Side-chain preferences of an antibody Fv against acyl-ACP--UDP-N-acetylglucosamine O-acyltransferase

The target was a Bacillota acyl-ACP--UDP-N-acetylglucosamine O-acyltransferase, or possibly one domain of it: MKEYEVVHEIFNQCSGNQMRDVFIEETEIADLEAYVTSRHQDKDFTFEREDLADGTVIYHVNTSGILQRYTFTEL

The starting antibody Fv had these variable domains: VH: QVQLVQSGAEVKKPGASVKVSCKGSGYTFTNYIMHWVRQAPGQRLEWIGEIFVKYRYAKYNQKFKGRVTLTVDISASTAYMELSSLRSEDTAVYYCAREVDEIDEDIWGQGTLVTVSS VL: DVVMTQSPLSLPVTPGEPASISCRSSQSLVILGGDNFLNWYLQKPGQSPQLLIYGVSNRDSGVPDRFSGSGSGTDFTLKISRVEAEDVGVYYCMQSAYYPFTFGQGTKVEIK

Modelled complex:
């Protein structure tokens, strides 16, 4: 399918805290939503998609009160 | 003591480039995100972008994408913002700011005035 | 982009009196039922901005407790219970919920 740079951010728990654990990989992905949801399948979670004007796609995720963010940039 | 010290004021002509430096001290440089923000005279603050220092990975305000580059020199604990194809409306004070830790206070550089005039 | 709108833009105050600054976003800053990503900054004359409040209501380290923030969704308020001479400057709200991060126009607080 298409190759993406994926930046996965996990926010430290405090409200408004901008420090994050960051994981970066490059991988082929057919379905961005499936990529995100498959990594959270066994948990009650919510998500929201944000599309930037340059084609970058962001998935906001909340898993058990922990905010996370996936940023997808096509390579 | 935690500090961000920026390079000095610059005067540039339209079409030139400017590279502003921001040296961090008193903390572990790679553990934080560095933000860049500008303020034109009499105007609101405007977010330029952020760089994940550890990974040398930057996100940009699309308004500046294509003209701005954020980089770091980890061995020198220094972040850089380079803005190309300067226009008169790029005249502003440019700030670096370290992203706040949940236990640490916010830290901003002193600002760098960039004046673009013909 | 999320538009942040502050009111009033100019706020002359008498020392010892309270002050209240409003900030409204063009869309909700509540992501997934989580915390609001709304900060307040003060820029004193001739200085760099400084963080006052993060996450709507949390004071940054060293910020006096006369400063308080409140609100949710699209409507946010910064209050100063008793303005002091050192509180003069321009106050900005900023959202970091959605890219690009955006600031309000600023509210200039000055002693009358």
């Amino acid at each position: 399918m298409k190759e993406y740079e994926v930046v996965h951010e996990i926010f430290n728990q405090c409200s408004g805290n901008q420090m994050r654990d960051v994981f970066i990989e490059e991988t082929e992905i057919a379905d961005l939503e499936a990529y995100v949801t498959s990594r959270h399948q066994d948990k009650d979670f919510t998500f929201e998609r944000e599309d930037l004007a340059d084609g970058t796609v962001i998935y906001h995720v909340n898993t058990s009160g922990i905010l996370q963010r996936y940023t997808f940039t096509e390579l | 003591q935690v500090q961000l010290v920026q390079s000095g004021a610059e005067v540039k002509k339209p079409g030139a480039s400017v590279k502003v430096s921001c040296k961090g001290s008193g903390y572990t440089f790679t553990n934080y995100i560095m933000h860049w923000v500008r303020q034109a005279p009499g105007q609101r603050l405007e977010w330029i972008g952020e760089i994940f220092v550890k990974y040398r990975y930057a996100k940009y305000n699309q308004k500046f994408k294509g003209r701005v580059t954020l980089t770091v020199d980890i061995s020198a604990s220094t972040a850089y913002m380079e803005l190309s194809s300067l226009r008169s409306e790029d005249t502003a004070v440019y700030y670096c700011a370290r992203e706040v830790d949940e236990i640490d206070e916010d830290i901003w550089g002193q600002g760098t005035l960039v004046t673009v005039s013909s | 982009d999320v538009v942040m709108t502050q009111s009033p833009l100019s706020l002359p105050v008498t020392p010892g009196e309270p002050a209240s600054i409003s900030c409204r976003s063009s869309q909700s800053l509540v992501i997934l039922g989580g915390d609001n990503f709304l900060n307040w900054y003060l820029q004193k004359p001739g200085q760099s901005p400084q963080l006052l409040i993060y996450g709507v209501s949390n004071r940054d380290s060293g910020v006096p407790d006369r400063f308080s923030g409140s609100g949710s969704g699209t409507d946010f308020t910064l209050k100063i219970s008793r303005v002091e001479a050192e509180d003069v400057g321009v106050y900005y709200c900023m959202q970091s919920a959605y890219y690009p991060f955006t600031f309000g126009q600023g509210t200039k607080v000055e002693i009358k």

The site combined a loop and short helix, from target Phe11 to Arg20, with strands bearing both hydrophobic residues (Val22, Ile24, Leu67) and acidic ones (Glu9, Glu48, Glu50). The heavy chain mainly faced the target's N-terminal region, and the light chain the region from Thr46 to Arg69. All structures and binding effects described here were predicted by computation, and none was measured.

Antibody residues are labelled heavy or light and numbered sequentially along each chain; residues without either label belong to the target. Each candidate was made from, and compared with, the best design so far, called the parent sequence.

The first candidate changed light Gly34 to Val in CDR-L1, where the glycine had only grazed target Asn62. The mutation was predicted to improve binding and was carried forward. Valine rested against Leu67, probably supplying hydrophobic contact that glycine, with no side chain, could not.

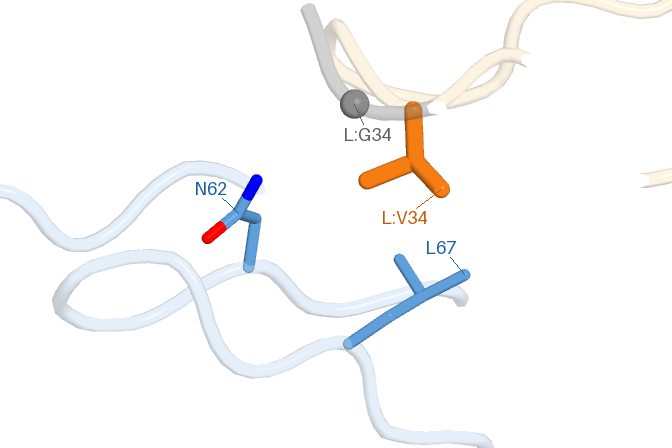
Light Gly34 to Val near target Asn62 and Leu67, with the old residue in gray, the new in orange and the target's residues in blue. Dashes in these pictures mark polar contacts in a single prediction; the text goes by what most predictions agree on, which may be fewer bonds.

The next combined heavy Ile33 to Glu with light Leu32 to Thr. The isoleucine had scarcely reached target Arg20, whereas the leucine lay against Thr46 to Glu48, His60 to Asn62, and Leu67. Predicted affinity was essentially unchanged, and the parent sequence stood. The glutamate formed a salt bridge with Arg20, while threonine kept a backbone hydrogen bond to Asn62 but lost Glu48 and Leu67. A gain and a loss may have cancelled.

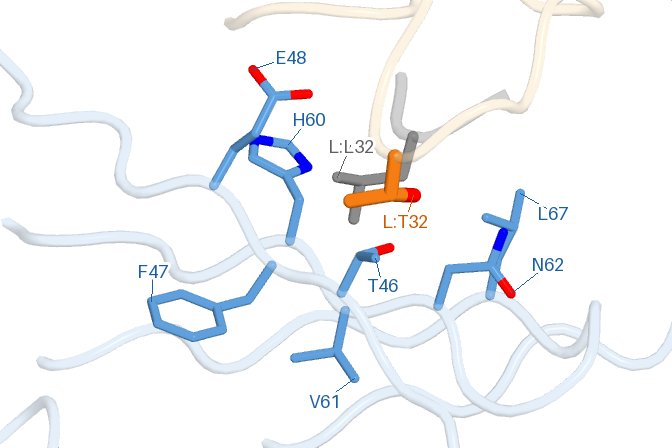
Light Leu32 to Thr among target Thr46, Glu48, His60, Asn62 and Leu67.

Heavy Asp101 to Lys was then paired with light Tyr98 to Arg. The aspartate had brushed target Gly16, Asn17 and Met19; the tyrosine, in CDR-L3, had hydrogen-bonded to Glu48 and leaned on Glu50. The pair was expected to enhance affinity, and both entered the parent sequence. Lysine contacted Gln18 and Met19, and arginine formed salt bridges with Glu48 and Glu50. Placing a positive charge beside neighbouring carboxylates was a plausible cause, although neither mutation was tested alone.

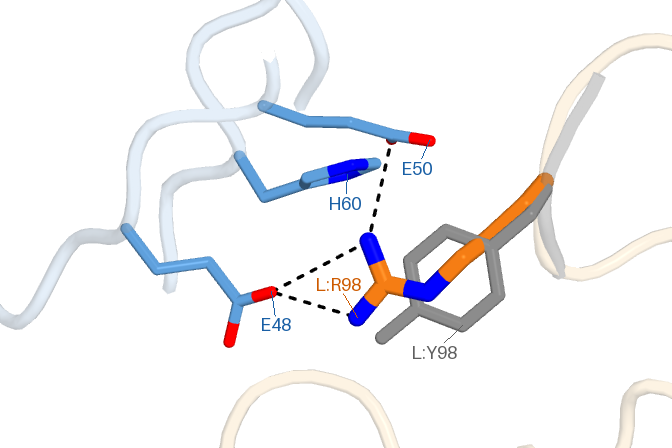
Light Tyr98 to Arg beside target Glu48, Glu50 and His60.

The fourth candidate carried heavy Tyr57 to His and light Leu32 to Tyr. The original CDR-H2 tyrosine had hydrogen-bonded to target Glu5 and covered Val7 and Ile24, while the leucine spanned the strands around Phe47 and Val61. Predicted affinity decreased. Histidine lost Val7, and the new tyrosine lost Glu48, His60, Val61 and Leu67, suggesting poorer packing at either or both positions.

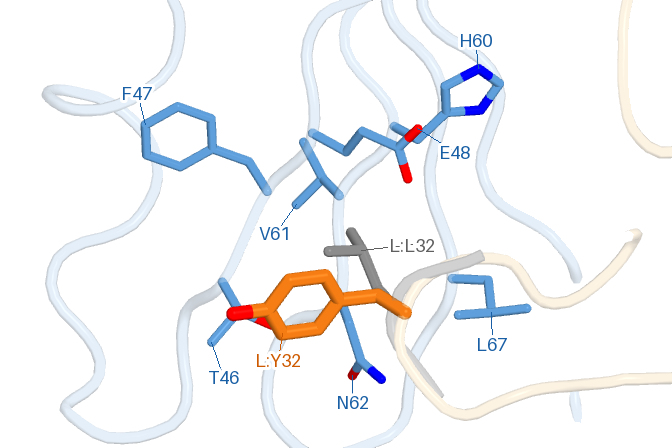
Light Leu32 to Tyr with target Phe47, Glu48, His60, Val61 and Leu67.

Heavy Tyr32 to Ile came with light Arg98 to Trp, replacing a residue at the edge of target Met19 and the partner of Glu48 and Glu50. This candidate was less likely to bind, by the model. Isoleucine remained peripheral, while tryptophan lay against Glu50 and His60 without salt bridges. Aromatic packing was apparently a poor exchange for charge.

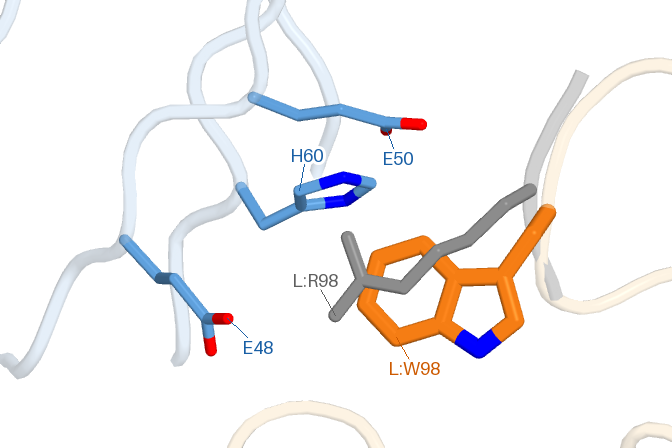
Light Arg98 to Trp beside target Glu48, Glu50 and His60.

The sixth candidate changed heavy Ile103 to Phe and light Phe37 to Leu, whose original side chains had touched target Gly16 and Leu67, respectively. Predicted affinity held level, and neither was kept. The new phenylalanine reached Phe11 and Arg20, but the smaller leucine hardly met Leu67, which light Leu32 also lost. Packing seemed to have been redistributed without net benefit.

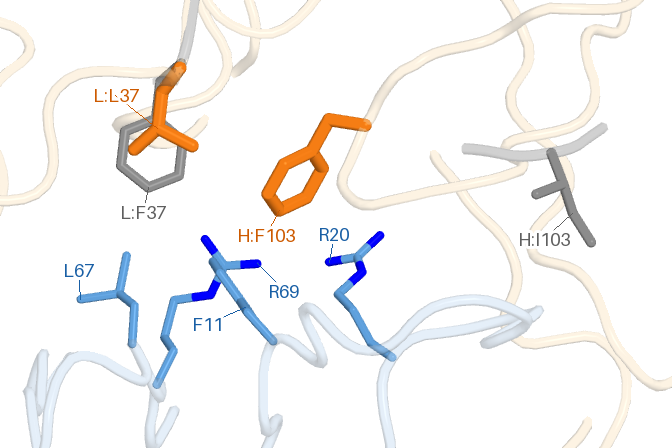
Heavy Ile103 to Phe and light Phe37 to Leu near target Phe11, Arg20 and Leu67, with the old binder overlaid on the new pose.

Next came heavy Tyr57 to Leu and heavy Lys101 to Glu. The tyrosine had engaged target Glu5, Val7 and Ile24, and the lysine Gln18 and Met19. Binding was predicted to be much the same, so the parent sequence remained. Leucine retained only Ile24, and glutamate merely skimmed Gly16 and Gln18. Neither the aromatic ring nor this positive charge appeared essential.

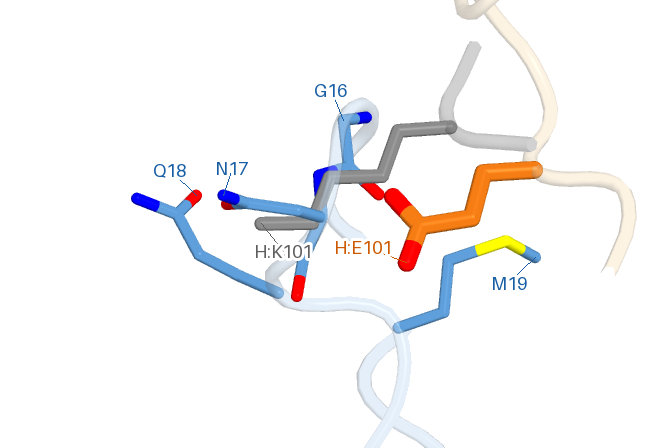
Heavy Lys101 to Glu alongside target Gly16, Asn17, Gln18 and Met19.

The eighth candidate joined light Leu32 to Tyr with light Ser96 to Thr. The leucine had nestled among target Phe47, His60 and their neighbours; the serine had no stable contact. The pair was predicted to impair binding severely. No reliable pose emerged, so new contacts could not be assigned. Both candidates with tyrosine at light position 32 had fared poorly, suggesting that the ring fitted badly, though threonine may have added to the loss.

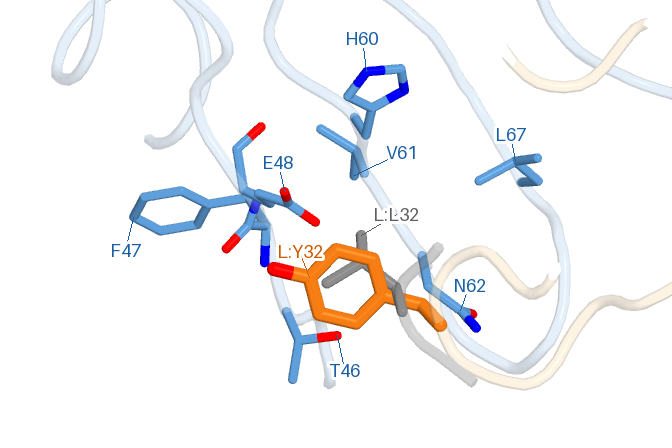
Light Leu32 to Tyr shown with target Thr46, Phe47, His60 and Asn62.

Heavy Glu99 to Tyr and light Arg98 to Tyr replaced residues that had formed salt bridges, the former with target Arg20 and the latter with Glu48 and Glu50. Predicted affinity decreased sharply. The heavy tyrosine lay on Cys14, Ser15 and Met19, and the light one on Glu50. The pose shifted, and heavy Lys59 lost its bonds to Glu9 and Thr71. New loop contacts seemingly could not offset such widespread loss of charge pairing.

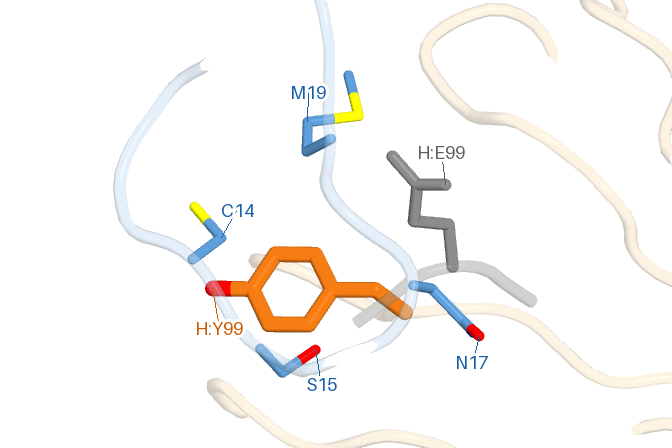
Heavy Glu99 to Tyr near target Cys14, Ser15 and Met19, with the old binder overlaid on the new pose.

The tenth candidate introduced heavy Asn31 to His and light Leu32 to Asp. The asparagine had made only glancing contact with target Met19, unlike the leucine with its broad footing around Phe47 and Val61. The result was far less likely to bind, by the model. Its pose was too uncertain to interpret, but burying a carboxylate in the leucine's place, near Glu48, would probably be costly.

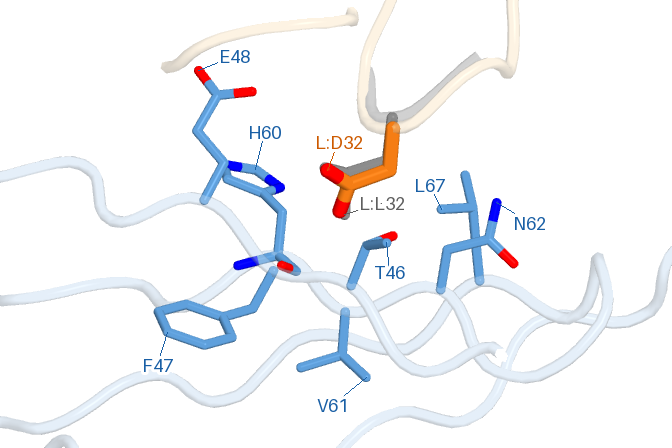
Light Leu32 to Asp shown with target Phe47, Glu48, Val61 and Leu67.

Light Phe37 to Trp was tested with light Arg98 to His, altering a contact with target Leu67 and the bridges to Glu48 and Glu50. Predicted affinity barely moved, and the pair was set aside. Tryptophan touched Phe11 as well as Leu67, and histidine hydrogen-bonded to Glu50. The extra packing and retained polar bond may have compensated for the missing salt bridges.

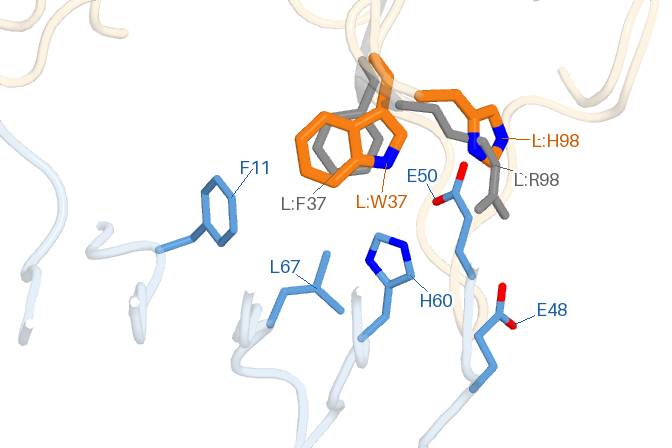
Light Arg98 to His and light Phe37 to Trp with target Phe11, Glu48, Glu50 and Leu67.

The twelfth candidate changed heavy Lys101 to Glu, beside target Gln18 and Met19, and light Arg98 to Tyr, opposite Glu48 and Glu50. This was expected to reduce affinity. Glutamate kept Met19, while tyrosine offered a hydrogen bond to Glu48 and packing on Glu50. Since the same heavy mutation had been tolerated in the seventh candidate, losing the arginine was the likelier cause.

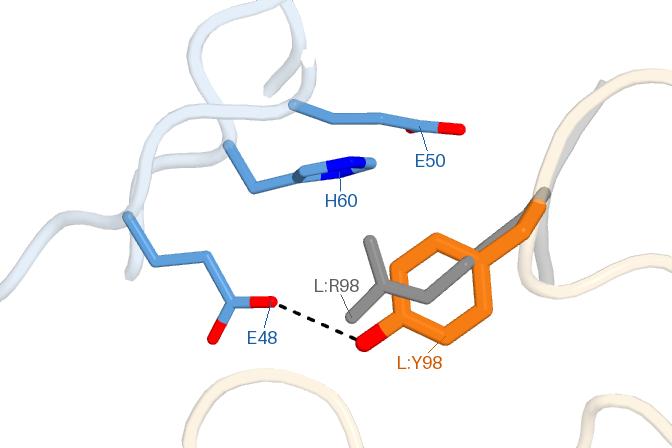
Light Arg98 to Tyr beside target Glu48, Glu50 and His60.

Within CDR-H3, heavy Lys101 to Asp was combined with heavy Glu102 to Gln. Both original residues had touched target Gln18, and the lysine also Met19. No appreciable change in binding was predicted, and neither mutation was adopted. Aspartate held on to Gln18, while glutamine found no lasting partner. Charge at heavy position 101 again seemed to matter little.

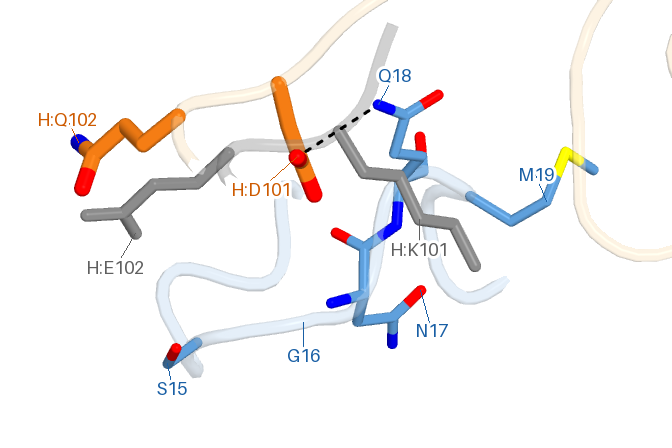
Heavy Glu102 to Gln and heavy Lys101 to Asp alongside target Ser15 through Met19.

The fourteenth candidate carried heavy Glu105 to Leu in CDR-H3 and light Val56 to Ile in CDR-L2, where neither residue had consistently touched the target. Predicted affinity increased, and this became the parent sequence. The new side chains also lacked stable contacts, so direct interactions did not explain the result. Elsewhere, heavy Ile33 gained Met19, heavy Glu102 gained Phe11, and heavy Lys101 exchanged Met19 packing for a backbone hydrogen bond with Gln18, perhaps reflecting a resettled loop.

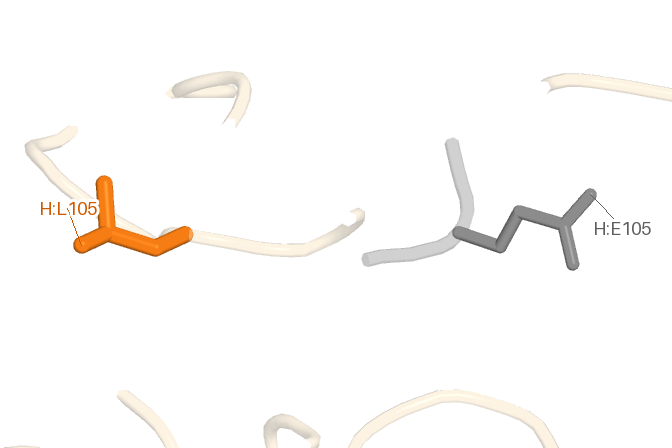
Heavy Glu105 to Leu, with the old binder overlaid on the new pose and no target residue near enough to draw.

Heavy Tyr32 to Thr was then made with heavy Tyr55 to Ile. The first tyrosine had rested on target Gln18; the second had covered Val22 and Ile24 and hydrogen-bonded to the Val22 backbone. The candidate was about as likely to bind, by the model, and was not retained. Threonine only brushed Met19, while isoleucine preserved the packing without the hydrogen bond, suggesting that a hydrophobic side chain sufficed there.

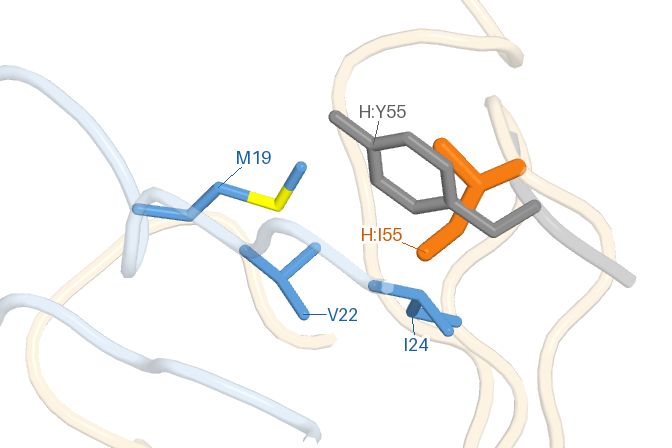
Heavy Tyr55 to Ile near target Met19, Val22 and Ile24.

Another candidate paired heavy Tyr32 to Thr, again beside target Gln18, with heavy Lys59 to Glu. The lysine had bridged to Glu9 and hydrogen-bonded to Thr71, but sat near the similarly charged Arg69. Predicted affinity was comparable, leaving the parent sequence in place. Threonine grazed Met19 and glutamate grazed Thr71. Relief of repulsion, or new CDR-H3 contacts with Asn12, Met19 and Arg20, may have balanced the lost bonds.

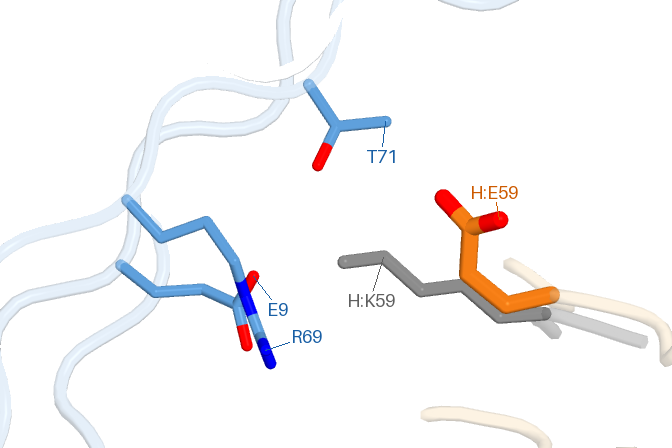
Heavy Lys59 to Glu among target Glu9, Arg69 and Thr71.

The seventeenth candidate changed heavy Glu99 to Gln and heavy Glu102 to Met. The former glutamate had formed a salt bridge with target Arg20, and the latter had lain against Phe11. The mutations were predicted to improve binding and were kept. Glutamine only skimmed Gln18, methionine stayed on Phe11, and CDR-H1 gained hydrogen bonds to the backbones of Ser15 and Gln18. Nonpolar methionine plausibly suited the aromatic ring better than a carboxylate, but the effects of the two mutations were not separated.

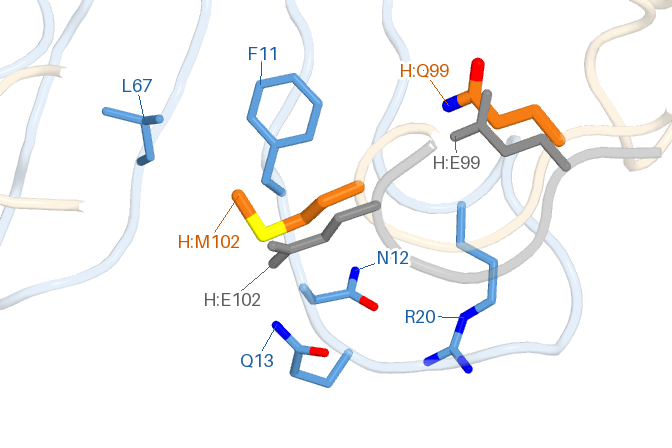
Heavy Glu102 to Met and heavy Glu99 to Gln with target Phe11, Asn12, Gln13 and Arg20.

This candidate was the best overall, with a confidently modelled interface, and was far more likely to bind than the start, by the model. It carried light Val34, Ile56 and Arg98 and heavy Gln99, Lys101, Met102 and Leu105: VH: QVQLVQSGAEVKKPGASVKVSCKGSGYTFTNYIMHWVRQAPGQRLEWIGEIFVKYRYAKYNQKFKGRVTLTVDISASTAYMELSSLRSEDTAVYYCARQVKMIDLDIWGQGTLVTVSS VL: DVVMTQSPLSLPVTPGEPASISCRSSQSLVILGVDNFLNWYLQKPGQSPQLLIYGISNRDSGVPDRFSGSGSGTDFTLKISRVEAEDVGVYYCMQSARYPFTFGQGTKVEIK

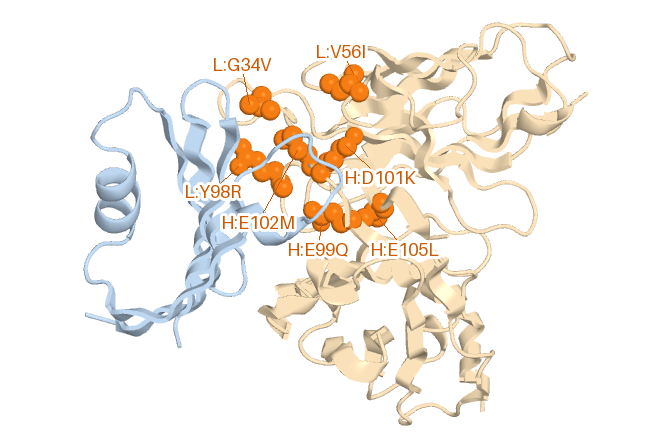
The final complex, with the target in pale blue, the binder in pale orange and side chains differing from the start as orange spheres.

Taken together, the predictions favored an interface anchored by the light chain. Light position 32 suited a compact, uncharged side chain, with leucine packing broadly and threonine apparently tolerated. Hydrophobic residues at light positions 34 and 37 covered target Leu67, and the valine at light position 34 was the only gain isolated by a single mutation. At light position 98 the predictions favored arginine opposite target Glu48 and Glu50, although histidine held level alongside light Trp37.

The heavy chain was more permissive. Its positions 55 and 57 accepted aromatic or aliphatic residues over target Val22 and Ile24, and its positions 59 and 101 tolerated charge reversal in some pairings. The predictions favored a less acidic CDR-H3 with methionine against target Phe11, though that evidence came from paired mutations. On similarly paired evidence, the choices to avoid were tyrosine or aspartate at light position 32, tyrosine or tryptophan at light position 98, and especially, for the latter position, tyrosine combined with another at heavy position 99.